# An antibody Fv on the strands and helix of an HPr protein

The binder covers a surface of an HPr family phosphocarrier protein from the Bacteroidota/Chlorobiota group, where glutamate-rich strands lead into a polar loop and a helix with exposed nonpolar groups. The binder is an antibody Fv, with its heavy chain over the strands and its light chain reaching toward the helix. All structures and outcomes here come from computation, not from measurement.

Target sequence: MIEKMVTVGLVAGLHARPSAALVREASKFDSELTLELYGFEVNGKSILGIMTLAAVEGAEIKLICEGTDEQAMMDHLVDQFERNFYLEEA

Starting binder: VH: QVQLVQSGAEVKKPGASVKVSCKASGYTYTRAQMHWVRQAPGQGLEWMGRIELEDGDTKYAPRLQDRVTMTRDTSTSTVYMELSSLRSEDTAVYYCARSQRGHLTLTYWGQGTTVTVSS VL: DVVMTQSPLSLPVTLGQPASISCKSSQSINKFEDMNVPNWFQQRPGQSPRRLIYEISNRASGVPDRFSGSGSGTDFTLKISRVEAEDVGVYYCMQQSRDSGTFGQGTRLEIK

The two are predicted to dock like this:
Amino acid sequence: MIEKMVTVGLVAGLHARPSAALVREASKFDSELTLELYGFEVNGKSILGIMTLAAVEGAEIKLICEGTDEQAMMDHLVDQFERNFYLEEA
Amino acid sequence: QVQLVQSGAEVKKPGASVKVSCKASGYTYTRAQMHWVRQAPGQGLEWMGRIELEDGDTKYAPRLQDRVTMTRDTSTSTVYMELSSLRSEDTAVYYCARSQRGHLTLTYWGQGTTVTVSS
Amino acid sequence: DVVMTQSPLSLPVTLGQPASISCKSSQSINKFEDMNVPNWFQQRPGQSPRRLIYEISNRASGVPDRFSGSGSGTDFTLKISRVEAEDVGVYYCMQQSRDSGTFGQGTRLEIK
Repeated sequence: MIEKMVTVGLVAGLHARPSAALVREASKFDSELTLELYGFEVNGKSILGIMTLAAVEGAEIKLICEGTDEQAMMDHLVDQFERNFYLEEA
Repeated sequence: QVQLVQSGAEVKKPGASVKVSCKASGYTYTRAQMHWVRQAPGQGLEWMGRIELEDGDTKYAPRLQDRVTMTRDTSTSTVYMELSSLRSEDTAVYYCARSQRGHLTLTYWGQGTTVTVSS
Repeated sequence: DVVMTQSPLSLPVTLGQPASISCKSSQSINKFEDMNVPNWFQQRPGQSPRRLIYEISNRASGVPDRFSGSGSGTDFTLKISRVEAEDVGVYYCMQQSRDSGTFGQGTRLEIK
């Protein structure tokens, strides 16, 4: 199990589109993903779970990865958060 | 990948107790819950309860809470479900299933343990 | 606490045709830590249950894209866009909270 803090860079926060992107990218890996914000934990491979966090721009989320490919998943997701999931914001 | 391996089939008489084990392999961590689900012959799935692996906290289905006890041994990555005062209606396949803490789903399932209660 | 009611309980379907299974919860629970986000499981004859859809609409690994889940509030649906012979079995919806779990009665899918 490994943990790391990431920051939401998207102006509109983790709304439906970036939540779907996060699930898509996390689902490339076999490891389990949990997101924690303000002591609340949700399934990071669940769009609705992620959206219930209501994470706004600047929110600091703890990524918790556990499994055989946990480090690869963590590295990938950190890049995704740093690049705002490679999404264009209109 | 996590695999859940359960103990073998049991045949019991009414009034006895049964203790079924569920061992996790692949990897182990305590930030999870183990749930138990049973299925009587020809019937649907019935949730029995869950145990939190980190601190051993338990919650049981109200219909079973007087007869079910769940325990865990973190050193062997094994969870136990004990059902006492057995009745013929307790004849079922008993499954363990694992959920990550904070997740609302049963990701991994054991192969099932048949418990037969007969006179 | 929450009762999950499935319909239909028996579902004969012609191969290649769509199938739809409804699951209704007795209450809407939309608290952060106790969301009503049902899961769907398939149990083929003689096998352990297998997860198909988790937390309303997320398809589990290895599940064909002809399976989909949807719903909100108290009304949830599992759809199979084109039924195949291997889809025969019983389908259960399940609501799980941190402290409880409840299964629907099951829907038996058969090829007619």

Binder residues carry H: for the heavy chain or L: for the light chain, and residues without a prefix belong to the target. Numbering runs sequentially along each chain, not by an antibody scheme. Each candidate in this ranked series is made from, and compared with, the best design so far, called the reference.

## The heavy chain and the acidic strands

True or false: would H:Gln100→Leu/H:Tyr108→Asp cost the binder some of its binding?

Prediction: False; it gains a great deal, and this candidate becomes the reference. Both swaps lie in CDR-H3. H:Leu100 rests against target Glu32 as the glutamine does, while H:Asp108 gives up the tyrosine's hydrogen bond to Glu32 and has no lasting target contact. Elsewhere, H:Tyr27 now meets Met1 and L:Ser61 meets Asp30. The Fv may settle differently on the surface, but neither swap can take the credit alone.

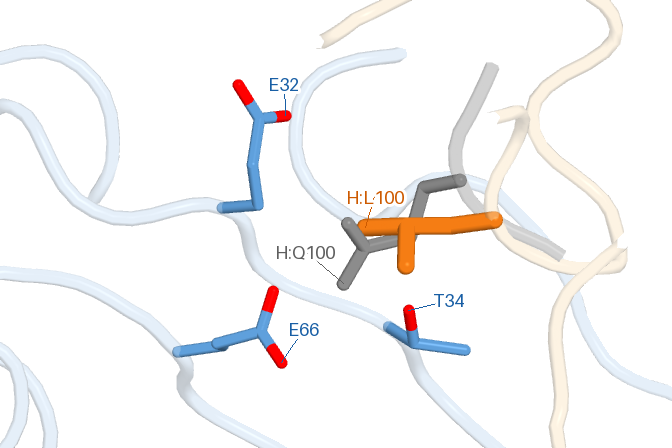
H:Gln100→Leu beside target Glu32, Thr34 and Glu66, with the old side chain gray, the new one orange and target residues blue. These views use one predicted model apiece and draw its polar contacts as dashes; some don't hold up in repeat predictions, and the text doesn't count them.

Which verdict describes the binding consequence of H:Arg101→Pro?

Prediction: Decline, and a steep one. In the reference, this CDR-H3 arginine lies against target Glu41 and forms a salt bridge with it. With proline, the binder cannot be placed reliably on the target. Proline removes the positive charge and restricts the backbone, and either change could be responsible.

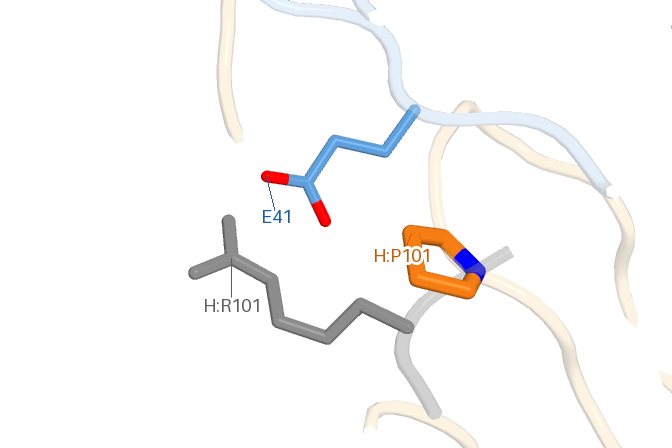
H:Arg101→Pro beside target Glu41.

How would H:Arg31→Asp/H:Arg98→Tyr change the binder's engagement with the target?

Prediction: It weakens engagement severely. H:Arg31 in CDR-H1 forms salt bridges with Glu36 and Glu41, despite lying near the positive Lys62, and H:Arg98 in CDR-H3 pairs with Glu66. The candidate has no dependable modelled arrangement. Removing both positive charges and facing glutamates with an aspartate probably spoils the charge match, though each swap's share is unknown.

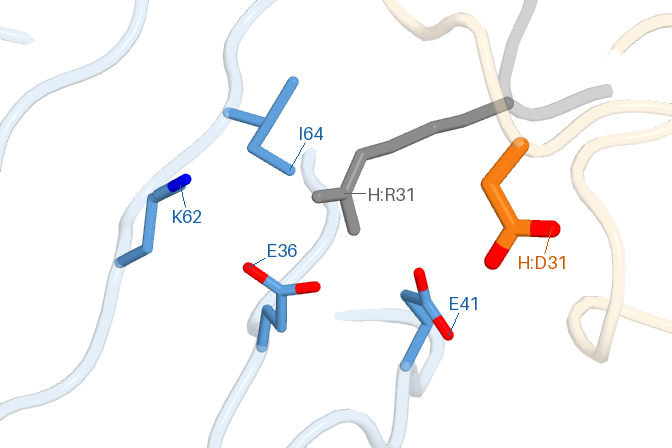
H:Arg31→Asp, laid onto the reference pose, near target Glu36, Glu41, Lys62 and Ile64.

## CDR-L1 and the heavy-chain arginines

How would you characterise the effect of L:Lys31→Phe on binding?

Prediction: Neutral; binding is about the same, and the reference stays. The lysine in CDR-L1 makes no steady contact, whereas phenylalanine lies on Leu48 and Gly49 of the target helix, and L:Phe32 also reaches Leu48. An aromatic ring suits this nonpolar patch. However, the contacts of H:Tyr27 with Met1 and L:Ser61 with Asp30 disappear, which may cancel the benefit.

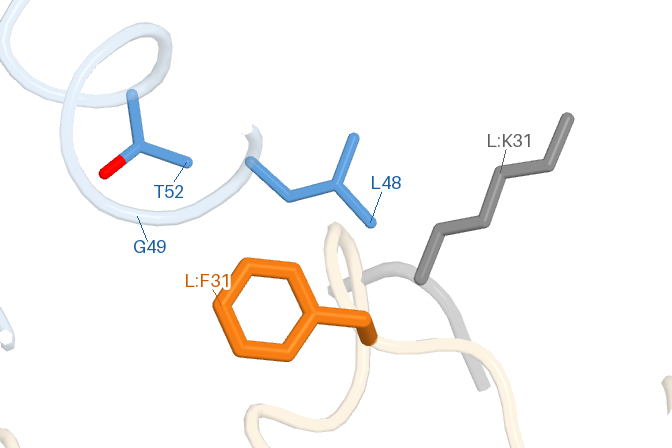
L:Lys31→Phe near target Leu48, Gly49 and Thr52, with the old binder laid onto the new pose.

True or false: would H:Arg31→Asn/L:Asp34→Glu cost some binding?

Prediction: True, binding is lost. The short, neutral asparagine only grazes Glu3 and Ile64, in place of arginine's salt bridges to Glu36 and Glu41, and H:Tyr29 leaves Met1. Light-chain position 34, in CDR-L1, has no steady target contact with either acid. The missing salt bridges are therefore the likelier cause, although this pair does not isolate them.

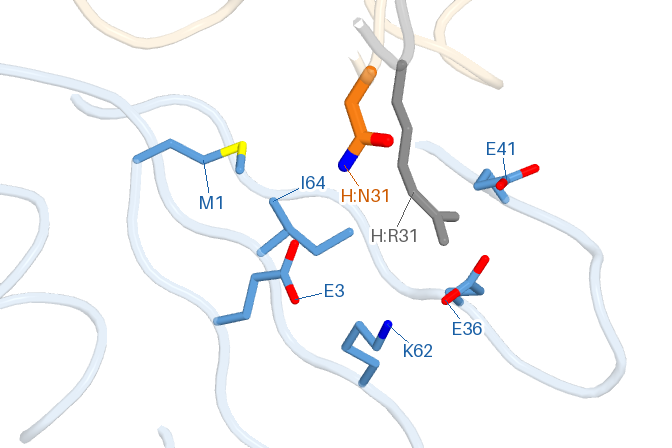
H:Arg31→Asn among target Glu3, Glu36, Glu41, Lys62 and Ile64.

What does H:Arg101→Trp/L:Asp34→Y, that is, a pair of aromatic swaps ending in tyrosine, mean for binding?

Prediction: Decline, by a wide margin. No trustworthy pose emerges, so new contacts cannot be described. Tryptophan offers plenty of packing surface but cannot replace the salt bridge to Glu41, while L:Asp34 has no steady contact to lose. Alongside the proline result, this suggests that bulk is no substitute for H:Arg101.

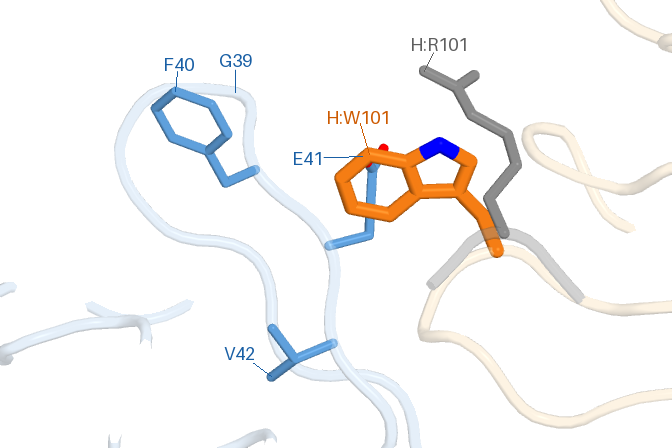
H:Arg101→Trp, laid onto the reference pose, near target Gly39, Phe40, Glu41 and Val42.

## CDR-H3 and its neighbours on the strands

How would H:Gly102→Ser/H:His103→Phe alter engagement?

Prediction: It greatly weakens engagement. In the reference, H:Gly102 makes a backbone-to-backbone hydrogen bond with Asn43. H:His103 rests against that same residue and hydrogen bonds to Thr34 and the backbone of Leu33. The candidate cannot be positioned with confidence. Phenylalanine keeps a ring but lacks histidine's hydrogen-bonding nitrogens, and serine adds bulk where the backbones meet, so both may contribute.

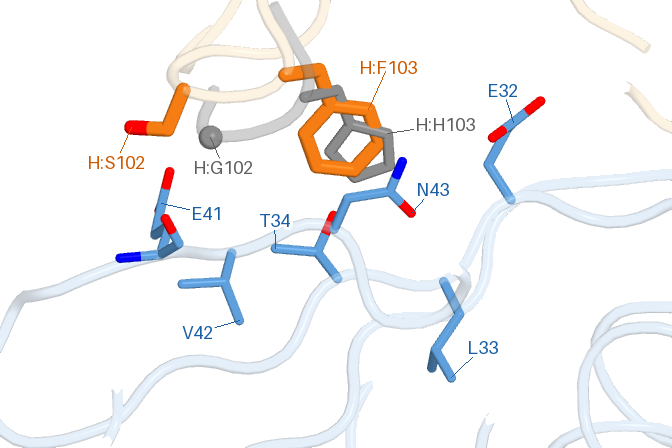
H:Gly102→Ser/H:His103→Phe beside target Leu33, Thr34, Glu41, Val42 and Asn43.

What is the effect of H:Arg101→Glu/L:Asp34→Glu on binding?

Prediction: Unfavourable; binding suffers badly. The heavy-chain swap puts an acid where arginine pairs with Glu41, and the light-chain swap lengthens a residue with no steady target contact. The modelled complex is too uncertain to read. Repulsion is plausible, but the proline and tryptophan candidates also fare poorly without it, so the common thread is the loss of arginine.

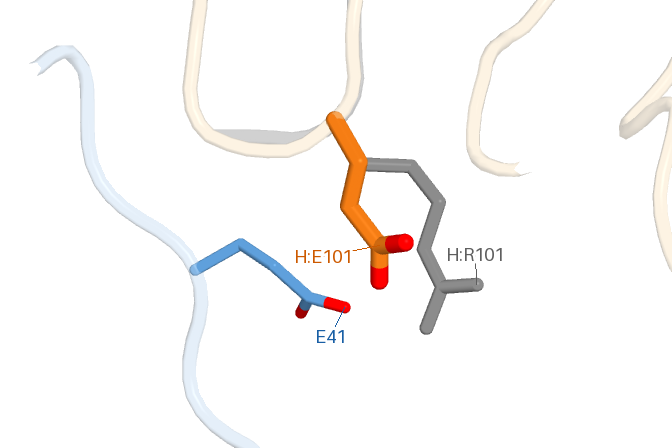
H:Arg101→Glu, laid onto the reference pose, beside target Glu41.

True or false: would H:Asp108→Tyr/L:Gln96→Leu reduce binding?

Prediction: True, binding falls. The restored tyrosine only brushes Glu32 and Glu66, and light-chain position 96, in CDR-L3, has no steady target contact before or after. H:Tyr27 gains contact with Glu66, but H:Gln1 leaves Thr68 and L:Ser61 leaves Asp30. The latter contact arrives with H:Asp108 and departs with it, hinting at an indirect role for the aspartate, though the light-chain swap may also matter.

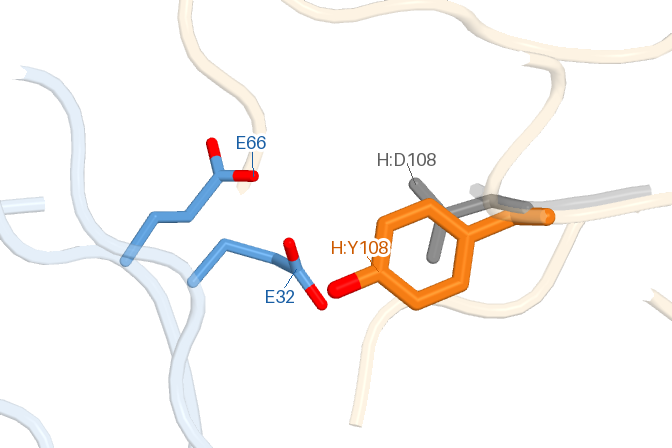
H:Asp108→Tyr near target Glu32 and Glu66.

Which word sums up the binding consequence of H:Gly102→Ser alone?

Prediction: Decline. Serine presses against Glu41 and Val42, and the backbone hydrogen bond to Asn43 is gone. H:Arg101 also loses its packing against Glu41, although H:His103 gains a hydrogen bond to Glu32. Even a small side chain seems to disturb the loop's fit. The drop is milder than with H:His103→Phe included, which suggests that the histidine swap adds harm of its own.

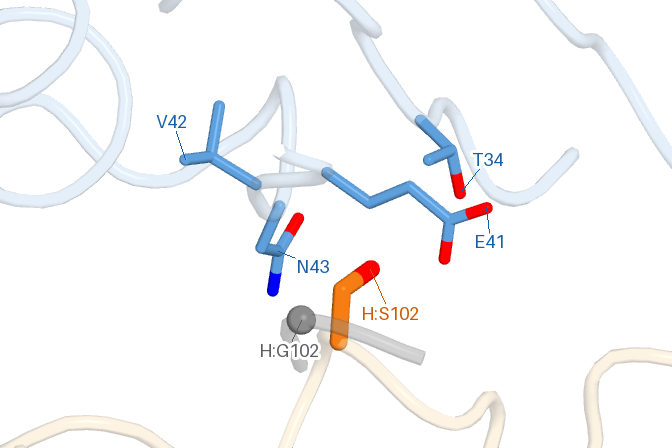
H:Gly102→Ser beside target Thr34, Glu41, Val42 and Asn43.

How would H:Arg31→Gln change engagement with the target?

Prediction: It weakens engagement. Glutamine makes only glancing contact with Glu36, Glu41 and Ile64. It removes the positive charge near Lys62, but also the salt bridges to both glutamates. Because this swap stands alone, it supports the inference that attraction to the acids outweighs repulsion from the lysine, in line with the aspartate and asparagine candidates.

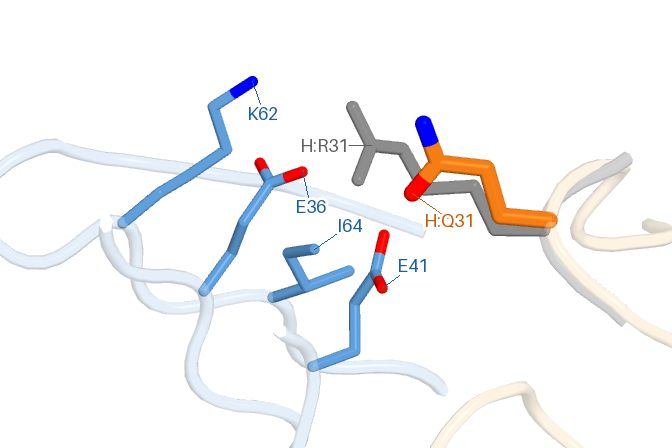
H:Arg31→Gln near target Glu36, Glu41, Lys62 and Ile64.

## Around target Glu32 and Asn43

How would you characterise the effect of H:Leu100→His/L:Glu55→Leu?

Prediction: Unfavourable; binding suffers greatly. Histidine keeps the contact with Glu32 and adds one with Glu66. In CDR-L2, leucine cannot make the glutamate's hydrogen bond to Ser46 and merely skims Asn43 and Ser46. Neighbouring L:Tyr54 also loses its hydrogen bond to the Lys45 backbone. A nonpolar side chain probably suits this polar loop poorly, but the histidine cannot be cleared of blame.

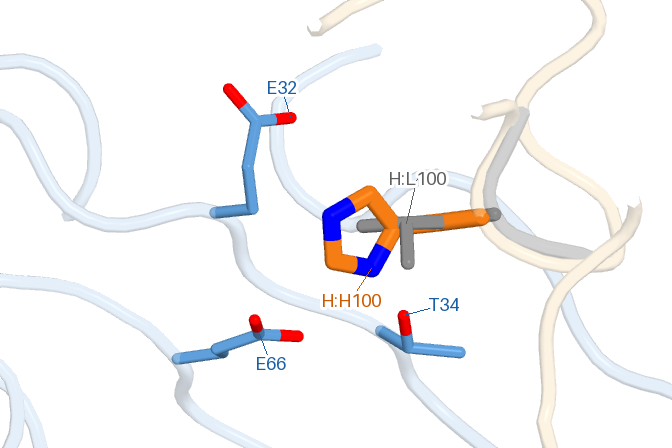
H:Leu100→His beside target Glu32, Thr34 and Glu66.

True or false: would H:Thr107→Asn/L:Lys31→Phe cost the binder some binding?

Prediction: False; it gains binding, and both swaps enter the reference. The threonine in CDR-H3 hardly reaches Glu32, whereas asparagine lies against it and forms a hydrogen bond, a natural pairing of amide and carboxylate. L:Phe31 adds packing against Leu48. Since the phenylalanine alone is neutral in the same background, the gain probably comes from the asparagine, by itself or in concert with the ring.

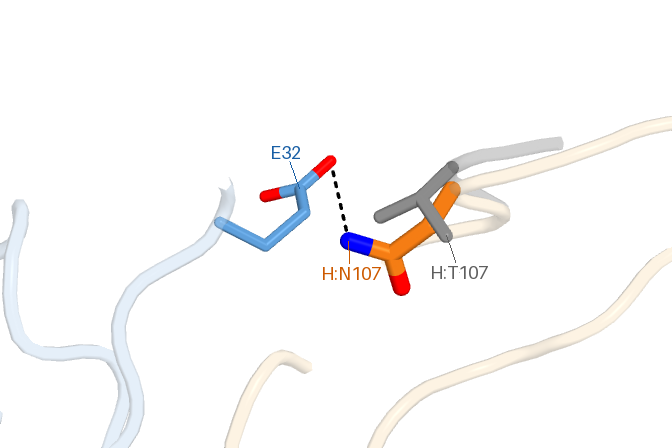
H:Thr107→Asn beside target Glu32.

What is the binding consequence of H:His103→Ala?

Prediction: Decline, and a large one. Alanine's methyl group cannot reproduce the hydrogen bonds to Thr34 and the Leu33 backbone, and offers little to set against Asn43. No reliable placement remains. Together with the phenylalanine candidate, this suggests that the site needs both the shape and the polarity of histidine.

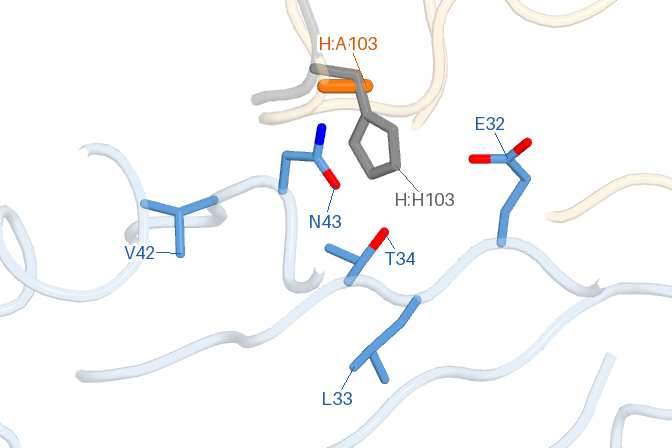
H:His103→Ala near target Glu32, Leu33, Thr34, Val42 and Asn43.

## The light-chain and CDR-H1 flanks

How would L:Glu33→Leu affect engagement?

Prediction: It leaves engagement essentially unchanged, and the swap is not kept. Neither side chain at this CDR-L1 position makes steady contact with the target. Removing a negative charge apparently does little here, even though the target surface is acidic.

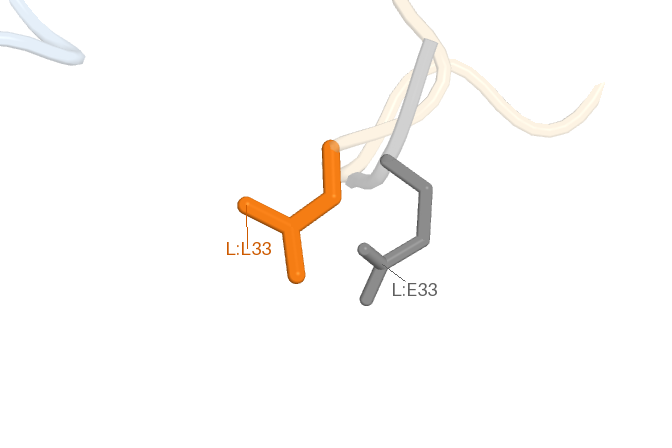
L:Glu33→Leu, with no target residue close enough to be drawn.

What is the effect of H:Tyr27→Thr on binding?

Prediction: Favourable; binding improves, and this candidate becomes the reference. The tyrosine in CDR-H1 only brushes Met1 and Glu66, while the smaller threonine hydrogen bonds to Glu66. A well-placed polar contact seems to be worth more than a loosely held ring. The backbone bond between H:Gly102 and Asn43 disappears, so its loss alone is unlikely to explain the earlier serine result.

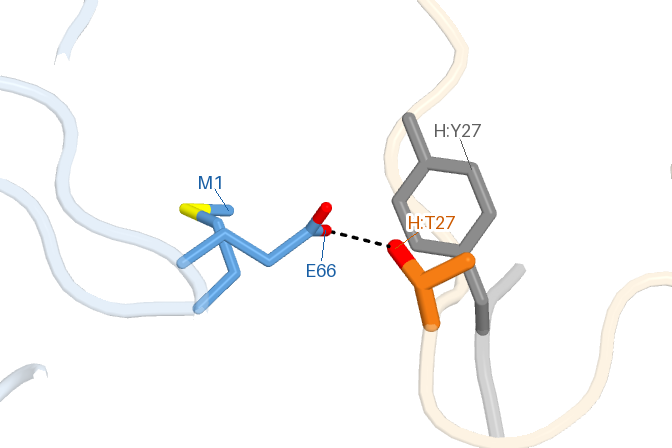
H:Tyr27→Thr beside target Met1 and Glu66.

True or false: would H:Thr27→Arg/H:Asn107→Arg reduce binding?

Prediction: True, much binding is lost. H:Arg27 lies against Met1 and forms a salt bridge with Glu70, while H:Arg107 touches Glu32 and pairs with Glu66. L:Phe31 and L:Phe32 also gain contact with Thr52. In exchange, the hydrogen bonds from H:Thr27 to Glu66 and H:Asn107 to Glu32 vanish, and H:Val2 leaves Glu66. The contacts do not readily explain so large a drop, but they show that new salt bridges do not guarantee a better prediction.

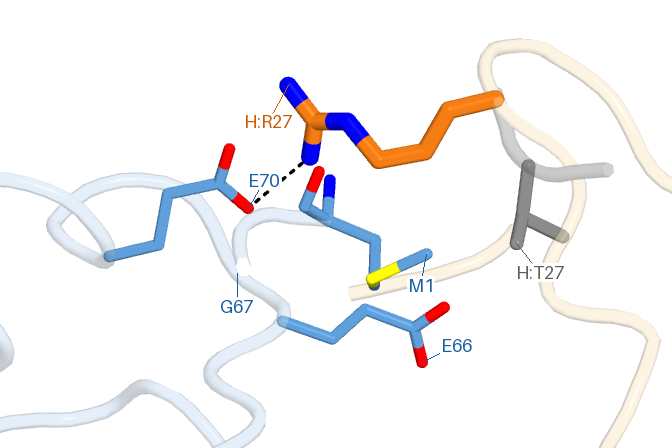
H:Thr27→Arg near target Met1, Glu66, Gly67 and Glu70.

Which word describes the binding consequence of L:Phe31→Leu/L:Tyr54→Trp?

Prediction: None, or nearly so, and the reference stays. Leucine gives up the ring's packing against Leu48 and Gly49. In the framework, tryptophan loses the tyrosine's hydrogen bond to the Lys45 backbone but spreads over Asn43, Lys45 and Ser46. H:Gly102 regains its backbone bond to Asn43, while H:Asn107 loses its packing against Glu32. These changes may offset one another, or each may matter little.

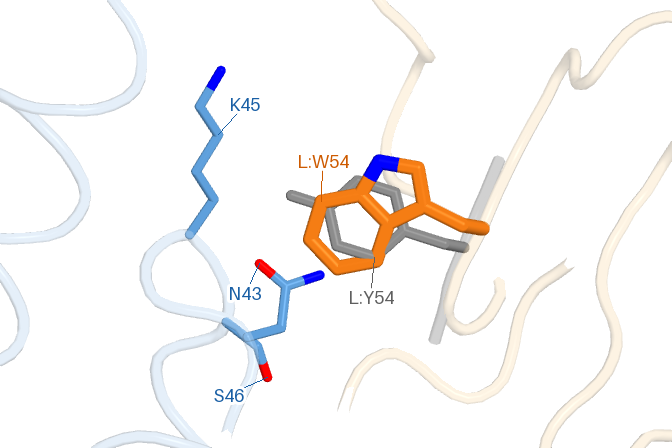
L:Tyr54→Trp beside target Asn43, Lys45 and Ser46.

## The whole interface

The best design of the series carries H:Tyr27→Thr/H:Gln100→Leu/H:Thr107→Asn/H:Tyr108→Asp/L:Lys31→Phe. It is predicted to bind far better than the start, and its interface is modelled with confidence.

Final binder: VH: QVQLVQSGAEVKKPGASVKVSCKASGTTYTRAQMHWVRQAPGQGLEWMGRIELEDGDTKYAPRLQDRVTMTRDTSTSTVYMELSSLRSEDTAVYYCARSLRGHLTLNDWGQGTTVTVSS VL: DVVMTQSPLSLPVTLGQPASISCKSSQSINFFEDMNVPNWFQQRPGQSPRRLIYEISNRASGVPDRFSGSGSGTDFTLKISRVEAEDVGVYYCMQQSRDSGTFGQGTRLEIK

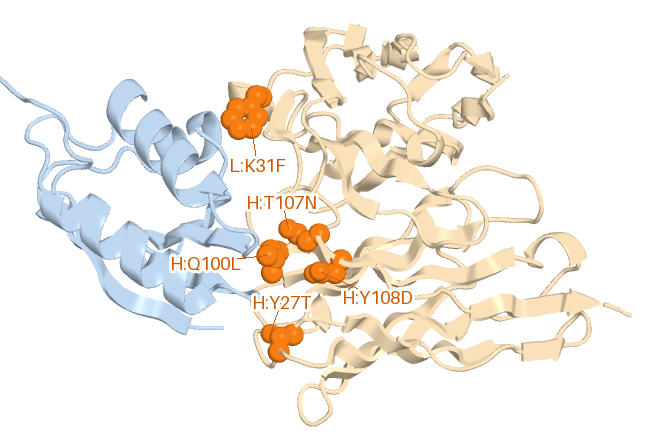
The whole final complex, with the target pale blue, the binder pale orange and side chains that differ from the start as orange spheres.

The predictions favour a binder whose heavy chain meets the acidic strands with arginine at particular places: H:Arg31 against Glu36 and Glu41, and H:Arg101 against Glu41. H:Arg98 pairs with Glu66, though its contribution is not isolated. In CDR-H3 they also favour the polar ring of H:His103 against Leu33, Thr34 and Asn43, with H:Gly102 left free of a side chain.

Near Glu66 and Glu32, the preference is for short, neutral hydrogen-bonding residues, H:Thr27 and H:Asn107, while H:Leu100 and H:Asp108 are supported as a pair. On the light chain, a polar partner for Ser46 such as L:Glu55 looks worth keeping, whereas packing against the helix brings no clear predicted gain by itself.

The predictions argue against replacing the paired arginines with neutral or acidic residues, stripping the histidine of its hydrogen bonds, or adding arginines simply because the target is rich in glutamate.